Client: The target is an HNH nuclease domain-containing protein from Staphylococcaceae, possibly just one domain of it.

Its sequence: MTNTIKKYQLEEMVQAGVIKQFEESDRQIYYVSKYGNFYSQSKSNPEKIKQMKLSPCGQGYLRAHINNKMVKPHIVVAETFIRKRDRAKGEVINHLDGCRENCNIENLEVTTQSLNVKHSYESKKERRRLTFEKAERIRELYQVEGLSFNALARMMDCSATSVKQVIEGRTFNNKFKKS

My starting design, a 94-residue minibinder: SKSLRERLDELKAAGGRASYKEMEAAYRAFQSEKRKVKSGNYSKELKDLARELAEVFEASAERLKREARSKKERLYYAEYLLMAVSFDQFARNN

Structure prediction before any mutation:
């Protein structure tokens, strides 16, 4: 049993198309598999290949620490093996089985699926005001998908200022009074 | 339907010669069992199954490494190796 893959195995996986390079720093080359595995390879010692640890975040999505920044594995897998999102059009990565930790490429799709229709309908009836549900979705889409304030405002049918306030933690962050 | 232990026993009995469909089915069954544990507090039994699956998949990958002659067989080798590493990482980290 090995704790990581060897260089010739990585090369064979790349040739087979089950792994692809997605990022590079001065010291490391980073790879992702179509099953959501992440590896780093040392440039100074290419035989040194390490499988990277993935951790769930508070919203159930996986996160990885790559090149001194936090990335979202489902986005990396989808954009490496399918295509890049058009974030201006509000494209997101959907998990087909609803399990946010399942980053197998077969479980991912690039889509423009809008917010829950009930939320949109309720917002219109309530004079387009924000709710805690919309605020939580705003934070999720901003943090996970990287949508702009303007894209989020259009999706939620509210002002970009309201979105900014939610993201900056100025509104809808106190849940002690909801019950 | 077959339990994950039953699938593992069948793979062991195949001595590294189980079909890709059988190997893939075992991988998917493991992922399904993992998803049932919403807390992330996986049982010792699931961790032990992962360790055993890692060994079986690595053995099948080593057989294909010695015997593969086609692009398709090299793909299966790469996939089994990747799955074996994934099982091993699960067992070590949980």

Where is the site?

Consultant: Binder helix 4 lies across target Met13, Val18, Tyr35 and Tyr39, while helices 2 and 3 reach the surrounding surface. Every structure here is predicted, and the binding verdicts are computed from those models rather than measured.

Client: Take Glu58Ile/Lys65Leu, in helix 3. Glu58 grazes target Met1, and Lys65 rests on target Tyr8 and hydrogen-bonds to it. Is this mutant predicted to bind more strongly or weakly than the start, our baseline?

Consultant: Far more weakly. No reliable bound pose emerges. Losing the hydrogen bond may matter, but the substitutions aren't separated.

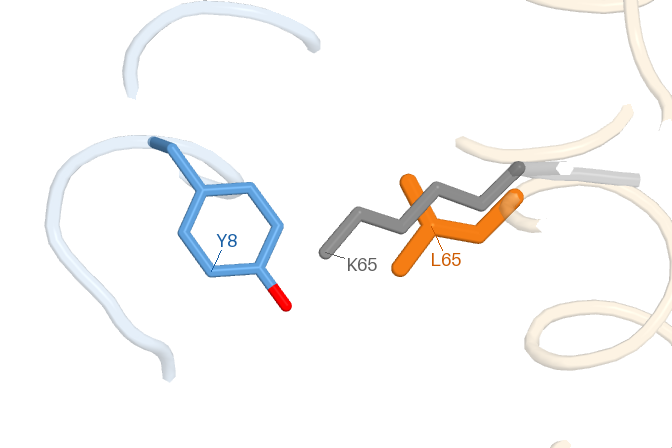
Lys65Leu beside target Tyr8, with the old side chain gray, the new one orange and target residues blue. Each close-up shows one of several predicted models, with close polar atoms joined by dashes; the description keeps to bonds found in a majority of the models.

Client: Ser39Tyr changes a loop residue with no consistent target contact. Pick the word for its predicted binding: stronger or weaker?

Consultant: Neither; about equal. Tyrosine finds no lasting partner either, and small gains elsewhere, such as binder Val85 meeting target Ile5, make no evident difference.

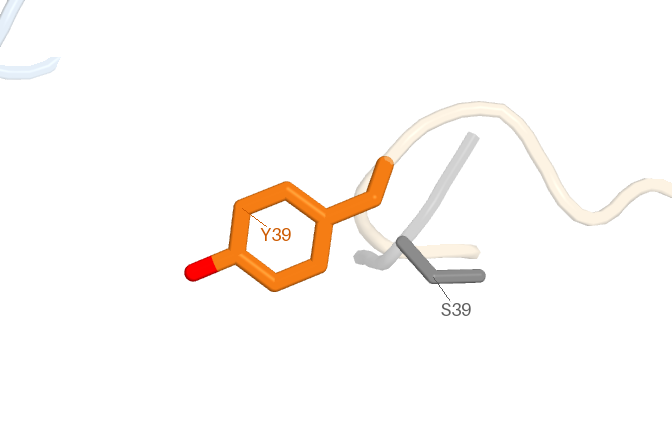
Ser39Tyr, with the old binder laid onto the new pose and no target residue near enough to draw.

Client: In helix 4, Tyr77 hydrogen-bonds to target Glu12, and Ala78 sits against target Met13. Suppose someone swaps in Tyr77Phe/Ala78Leu. Is that a predicted upgrade?

Consultant: No, more of a wash. Leu78 reaches target Gln9, Glu12 and Met13, but Phe77 lacks the bonding hydroxyl, and binder Glu79 loses its salt bridge to target Lys34. Gains and losses may cancel.

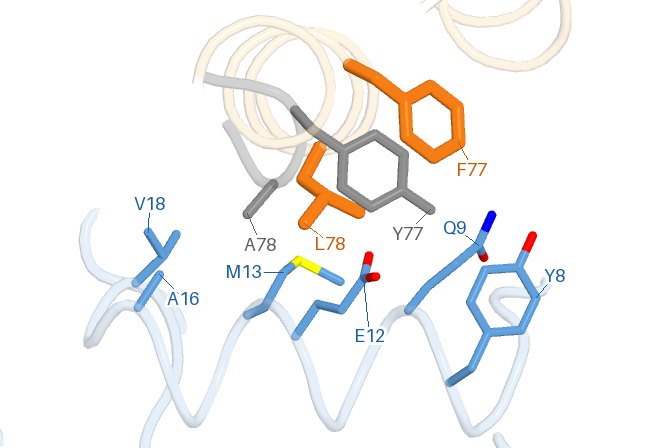
Tyr77Phe/Ala78Leu near target Gln9, Glu12 and Met13.

Client: Say we engineer in Lys65Ile/Ser86Leu. Lys65 hydrogen-bonds to target Tyr8, and Ser86, in helix 4, to target Asn37. Gain, loss or no real change in modelled binding?

Consultant: A large loss, with no trustworthy pose to inspect. Neither new side chain can form a hydrogen bond, which plausibly contributes.

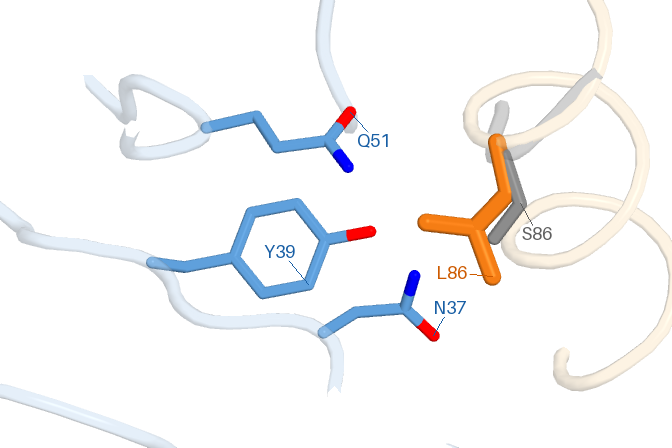
Ser86Leu laid onto the earlier design's pose, near target Asn37, Tyr39 and Gln51.

Client: I need a binder at least as good as the baseline. Ala54Trp/Lys65Ile replaces a helix 3 alanine that brushes target Met1, plus the lysine on target Tyr8. Does it clear that bar?

Consultant: No, it is predicted to fall short, and its placement is uncertain. A hydrophobic residue at binder position 65 is a recurring suspect, though never changed alone.

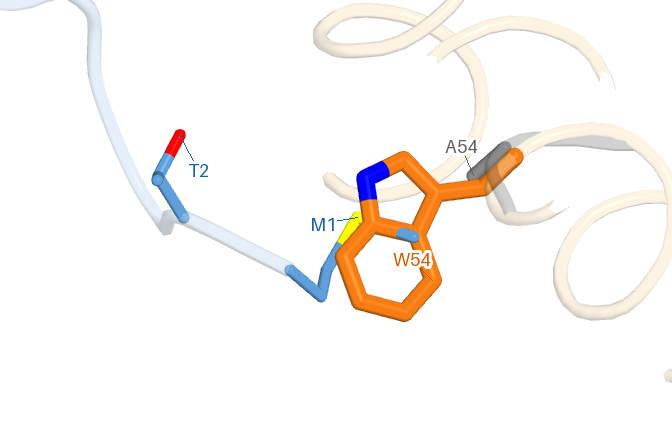
Ala54Trp laid onto the earlier design's pose, beside target Met1 and Thr2.

Client: Arg92, late in helix 4, only skims target Asn3. Is Arg92Asn a stronger or weaker binder in the predictions?

Consultant: Neither, about on par with the baseline. Asn92 holds no regular contact, and the arginine probably has little to give up.

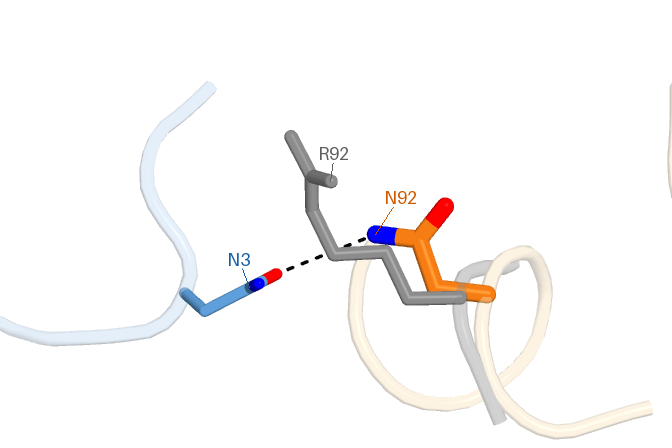
Arg92Asn near target Asn3.

Client: In helix 2, Tyr20 grazes target Tyr35 and Tyr27 leans on it. Which word fits the expected binding of Tyr20Phe/Tyr27Asn: stronger or weaker?

Consultant: Neither; about equal. Both positions lose touch with the target, while binder Gln89 and Arg92 gain hydrogen bonds to target Gln51 and the Met1 backbone, respectively. The ring contact may be dispensable, or compensated.

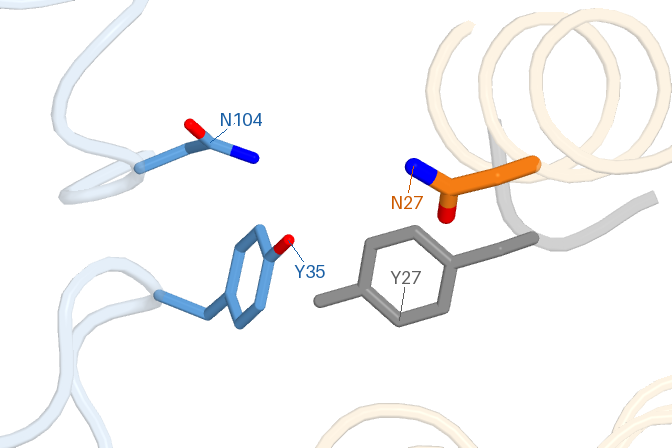
Tyr27Asn near target Tyr35 and Asn104.

Client: Binder Arg35, in helix 2, forms a salt bridge with target Asp97 and touches target Cys99. Would swapping in Arg35Tyr be an upgrade?

Consultant: Yes, a large predicted upgrade, and it becomes the baseline. The new tyrosine lies against target Cys99, Glu101 and Asn102. A broad ring probably fits this loop better than a flexible arginine, whose exposed salt bridge may be worth little. Binder Val85 and Gln89 also gain contacts, but those appear in neutral mutants too.

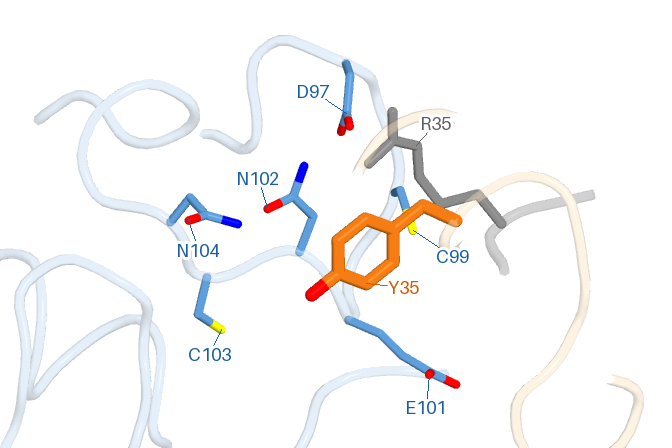
Arg35Tyr among target Asp97, Cys99, Glu101 and Asn102.

Client: Now Lys65 only brushes target Tyr8 and Glu12, while Gln89, in helix 4, hydrogen-bonds to target Gln51. Say we build in Lys65Arg/Gln89Phe. Gain, loss or no real change?

Consultant: A predicted gain, so both join the baseline. Arg65 settles on target Tyr8, and Phe89 on target Gln51 and Lys53. Arginine keeps the positive charge, and the ring may cover the carbon stretches of those polar side chains. Either could be responsible.

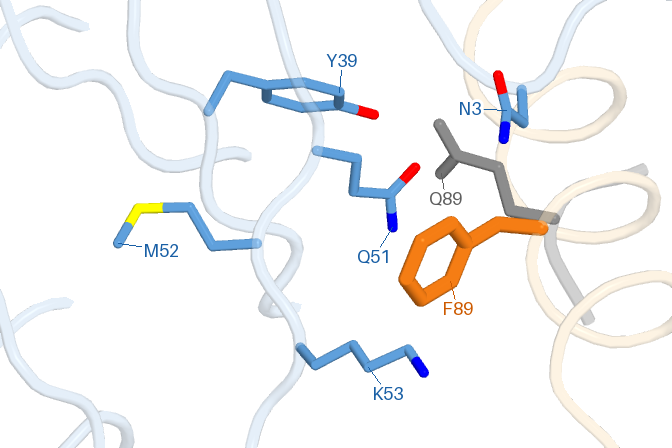
Gln89Phe beside target Gln51, Met52 and Lys53.

Client: Leu75, in helix 4, lightly touches target Ala16 and Val18. I need at least the baseline's binding. Does Leu75Ile deliver?

Consultant: Yes, it is predicted to match it. Ile75 just grazes target Ala16, so the position seems too peripheral for branching to matter.

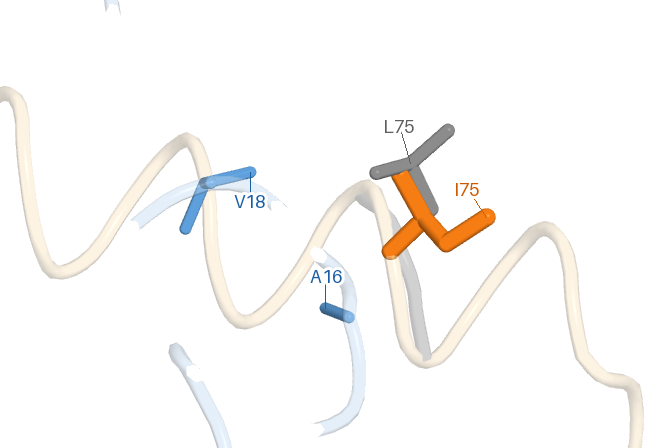
Leu75Ile near target Ala16 and Val18.

Client: Tyr77Arg/Ala78Leu replaces the tyrosine bonded to target Glu12 and the alanine on target Met13. Is it computed to be stronger or weaker than the baseline?

Consultant: Neither, about on par. Arg77 forms a salt bridge with target Glu12, and Leu78 covers target Glu12 and Met13, but binder Arg65 leaves target Tyr8. It looks like an even trade.

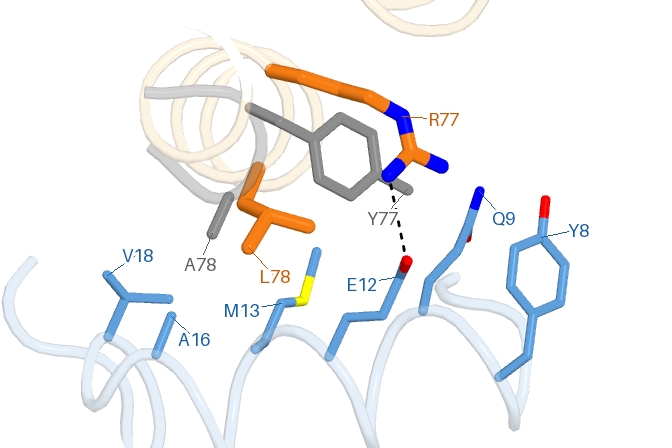
Tyr77Arg/Ala78Leu near target Tyr8, Glu12 and Met13.

Client: Arg65 rests on target Tyr8. Asp88, in helix 4, touches target Met1 and hydrogen-bonds to the backbone of target Asn3. Pick the word for Arg65Lys/Asp88Phe: stronger or weaker?

Consultant: Weaker, by prediction. Lys65 hydrogen-bonds to target Tyr8, and Phe88 spreads over target Met1, Thr2 and Asn3. Covering a probably mobile chain end may not repay the lost backbone bond, although the lysine could share the blame.

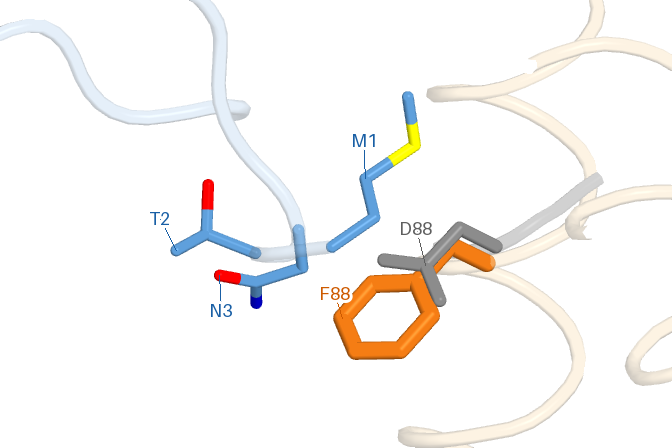
Asp88Phe beside target Met1, Thr2 and Asn3.

Client: Glu58 lies against target Met1, and Met83, in helix 4, against target Tyr35. Suppose we swap in Glu58Met/Met83His. An upgrade?

Consultant: Yes, a predicted upgrade, and both enter the baseline. Met58 meets target Asn3, and His83 stays on target Tyr35. Binder Ser39 now reaches target Pro56, and binder Phe89 adds target Met52. The binder may seat better overall, but neither substitution can claim that alone.

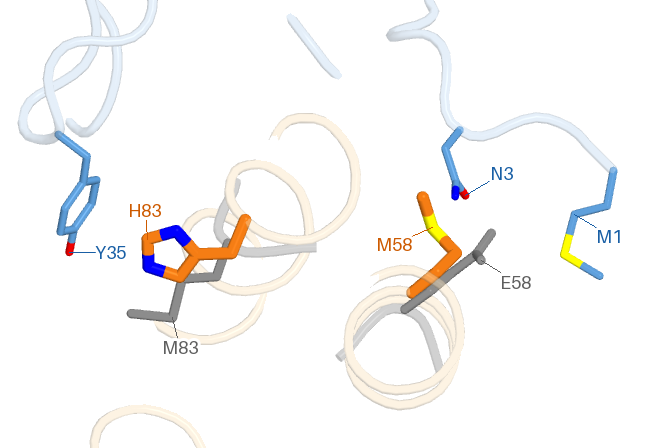
Glu58Met/Met83His with target Met1, Asn3 and Tyr35.

Client: Leu82, midway along helix 4, nestles among target Met13, Ile19, Ser33, Tyr35 and Tyr39. Say we introduce Leu82Phe. Gain, loss or no real change?

Consultant: A large predicted loss. Phe82 additionally touches target Val18 and Asn37, yet binder Ser39, Ala78 and Ser86 lose their hold on target Pro56, Met13 and Asn37, respectively. The ring is probably too bulky for the pocket and props the interface open.

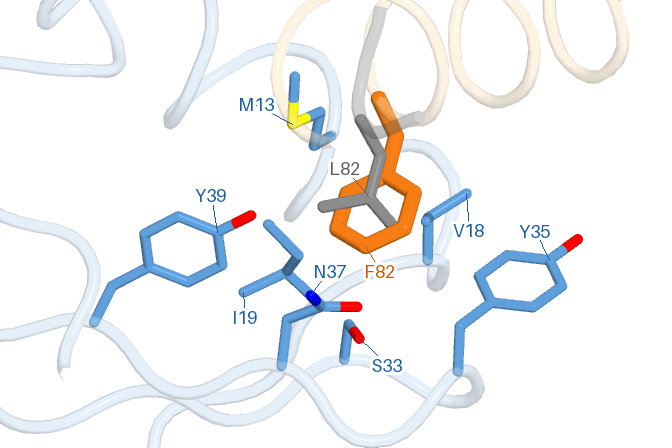
Leu82Phe among target Met13, Ile19, Ser33, Tyr35 and Tyr39.

Client: Ser39 touches target Pro56, and Phe89 spans target Gln51, Met52 and Lys53. With the baseline as my bar, does Ser39Ala/Phe89Leu clear it?

Consultant: No, its modelled binding falls short. Ala39 only skims target Glu101, and Leu89 contacts target Asn3 and Gln51. Binder Asn93 also loses its backbone hydrogen bond to target Lys53. Leucine may be too small to replace the ring, though the loop change could contribute.

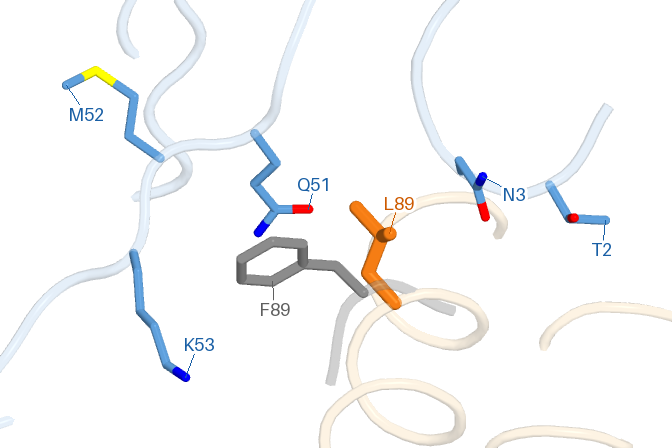
Phe89Leu near target Asn3, Gln51, Met52 and Lys53.

Client: Arg65 and helix 4's Arg74 both form salt bridges with target Glu12, and Arg65 also lies on target Tyr8. Is Arg65Lys/Arg74Leu expected to be stronger or weaker?

Consultant: Neither, about level with the baseline. Lys65 keeps a bridge to target Glu12, while Leu74 brushes target Ala16. One positive partner may be enough.

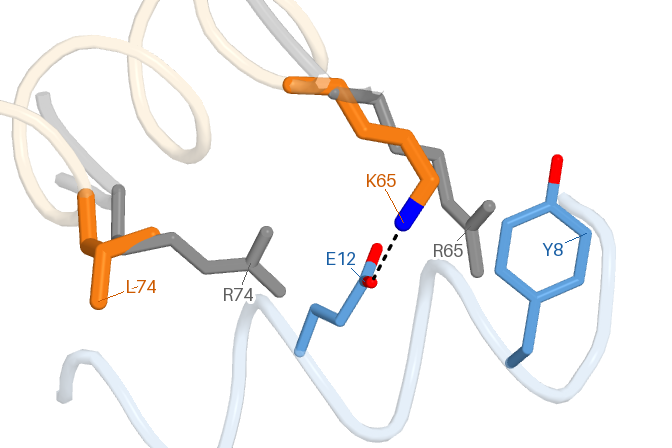
Arg65Lys/Arg74Leu beside target Tyr8 and Glu12.

Client: Arg65Leu/Phe89Leu replaces the arginine on target Tyr8 and Glu12, and the ring along target Gln51 to Lys53. Which word applies: stronger or weaker?

Consultant: Much weaker, in the prediction. Leu65 makes no lasting contact, and Leu89 retains only target Gln51. The drop exceeds that of Ser39Ala/Phe89Leu, again suggesting that binder position 65 needs a long, positively charged side chain.

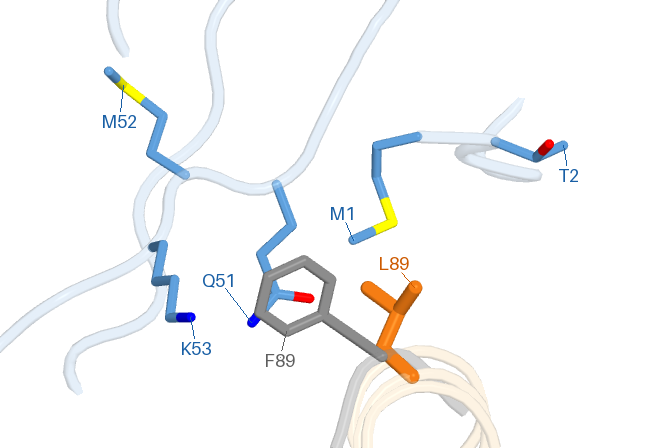
Phe89Leu near target Gln51, Met52 and Lys53.

Client: Glu79, in helix 4, touches target Val18 and hydrogen-bonds to target Tyr35, while Ser86 bonds to target Asn37. Would Glu79Asp/Ser86Gly be an upgrade?

Consultant: No, the prediction is more of a wash. Asp79 keeps the bond to target Tyr35 and adds a salt bridge to target Lys34, while Gly86 merely grazes target Gln51. The bridge may offset the serine's lost bond, or that bond may matter little.

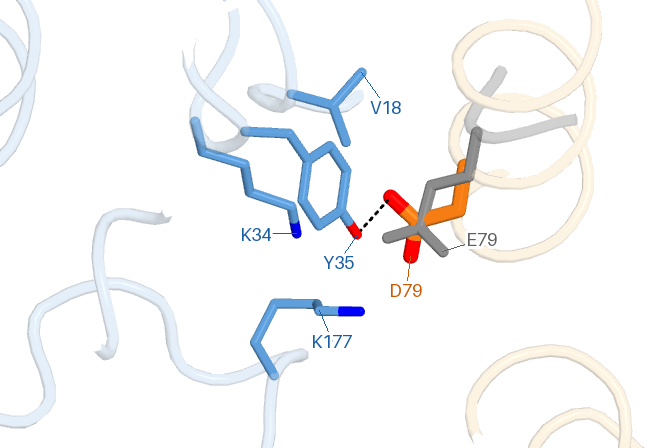
Glu79Asp near target Val18, Lys34 and Tyr35.

Client: Which design comes out best?

Consultant: The one carrying Arg35Tyr/Glu58Met/Lys65Arg/Met83His/Gln89Phe. It is predicted to bind far better than the start, with a confidently modelled interface.

Its sequence: SKSLRERLDELKAAGGRASYKEMEAAYRAFQSEKYKVKSGNYSKELKDLARELAEVFMASAERLRREARSKKERLYYAEYLLHAVSFDFFARNN

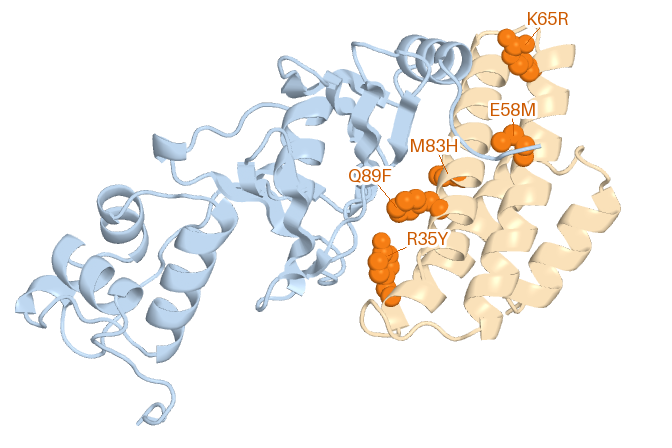
The final complex, with the target pale blue, the binder pale orange and side chains that differ from the start as orange spheres.

Client: So what does this target want from a binder?

Consultant: The predictions favor a central leucine at binder position 82, between target Met13, Tyr35 and Tyr39, with aromatic rings farther out. Tyrosine at binder position 35, on the target's Cys99 loop, is the clearest gain. Support from paired substitutions is less direct: phenylalanine at 89 along target Gln51 to Lys53, arginine or lysine at 65 by target Tyr8 and Glu12, and methionine at 58 together with histidine at 83.

Binder positions 20, 27, 74, 75, 77, 78, 79 and 92 tolerate the changes tried, without predicted benefit. The models argue against phenylalanine at 82 and, less directly, against leucine or isoleucine at 65, phenylalanine at 88 and leucine at 89. They favor extra bulk only where it appears to leave the rest of the interface well seated.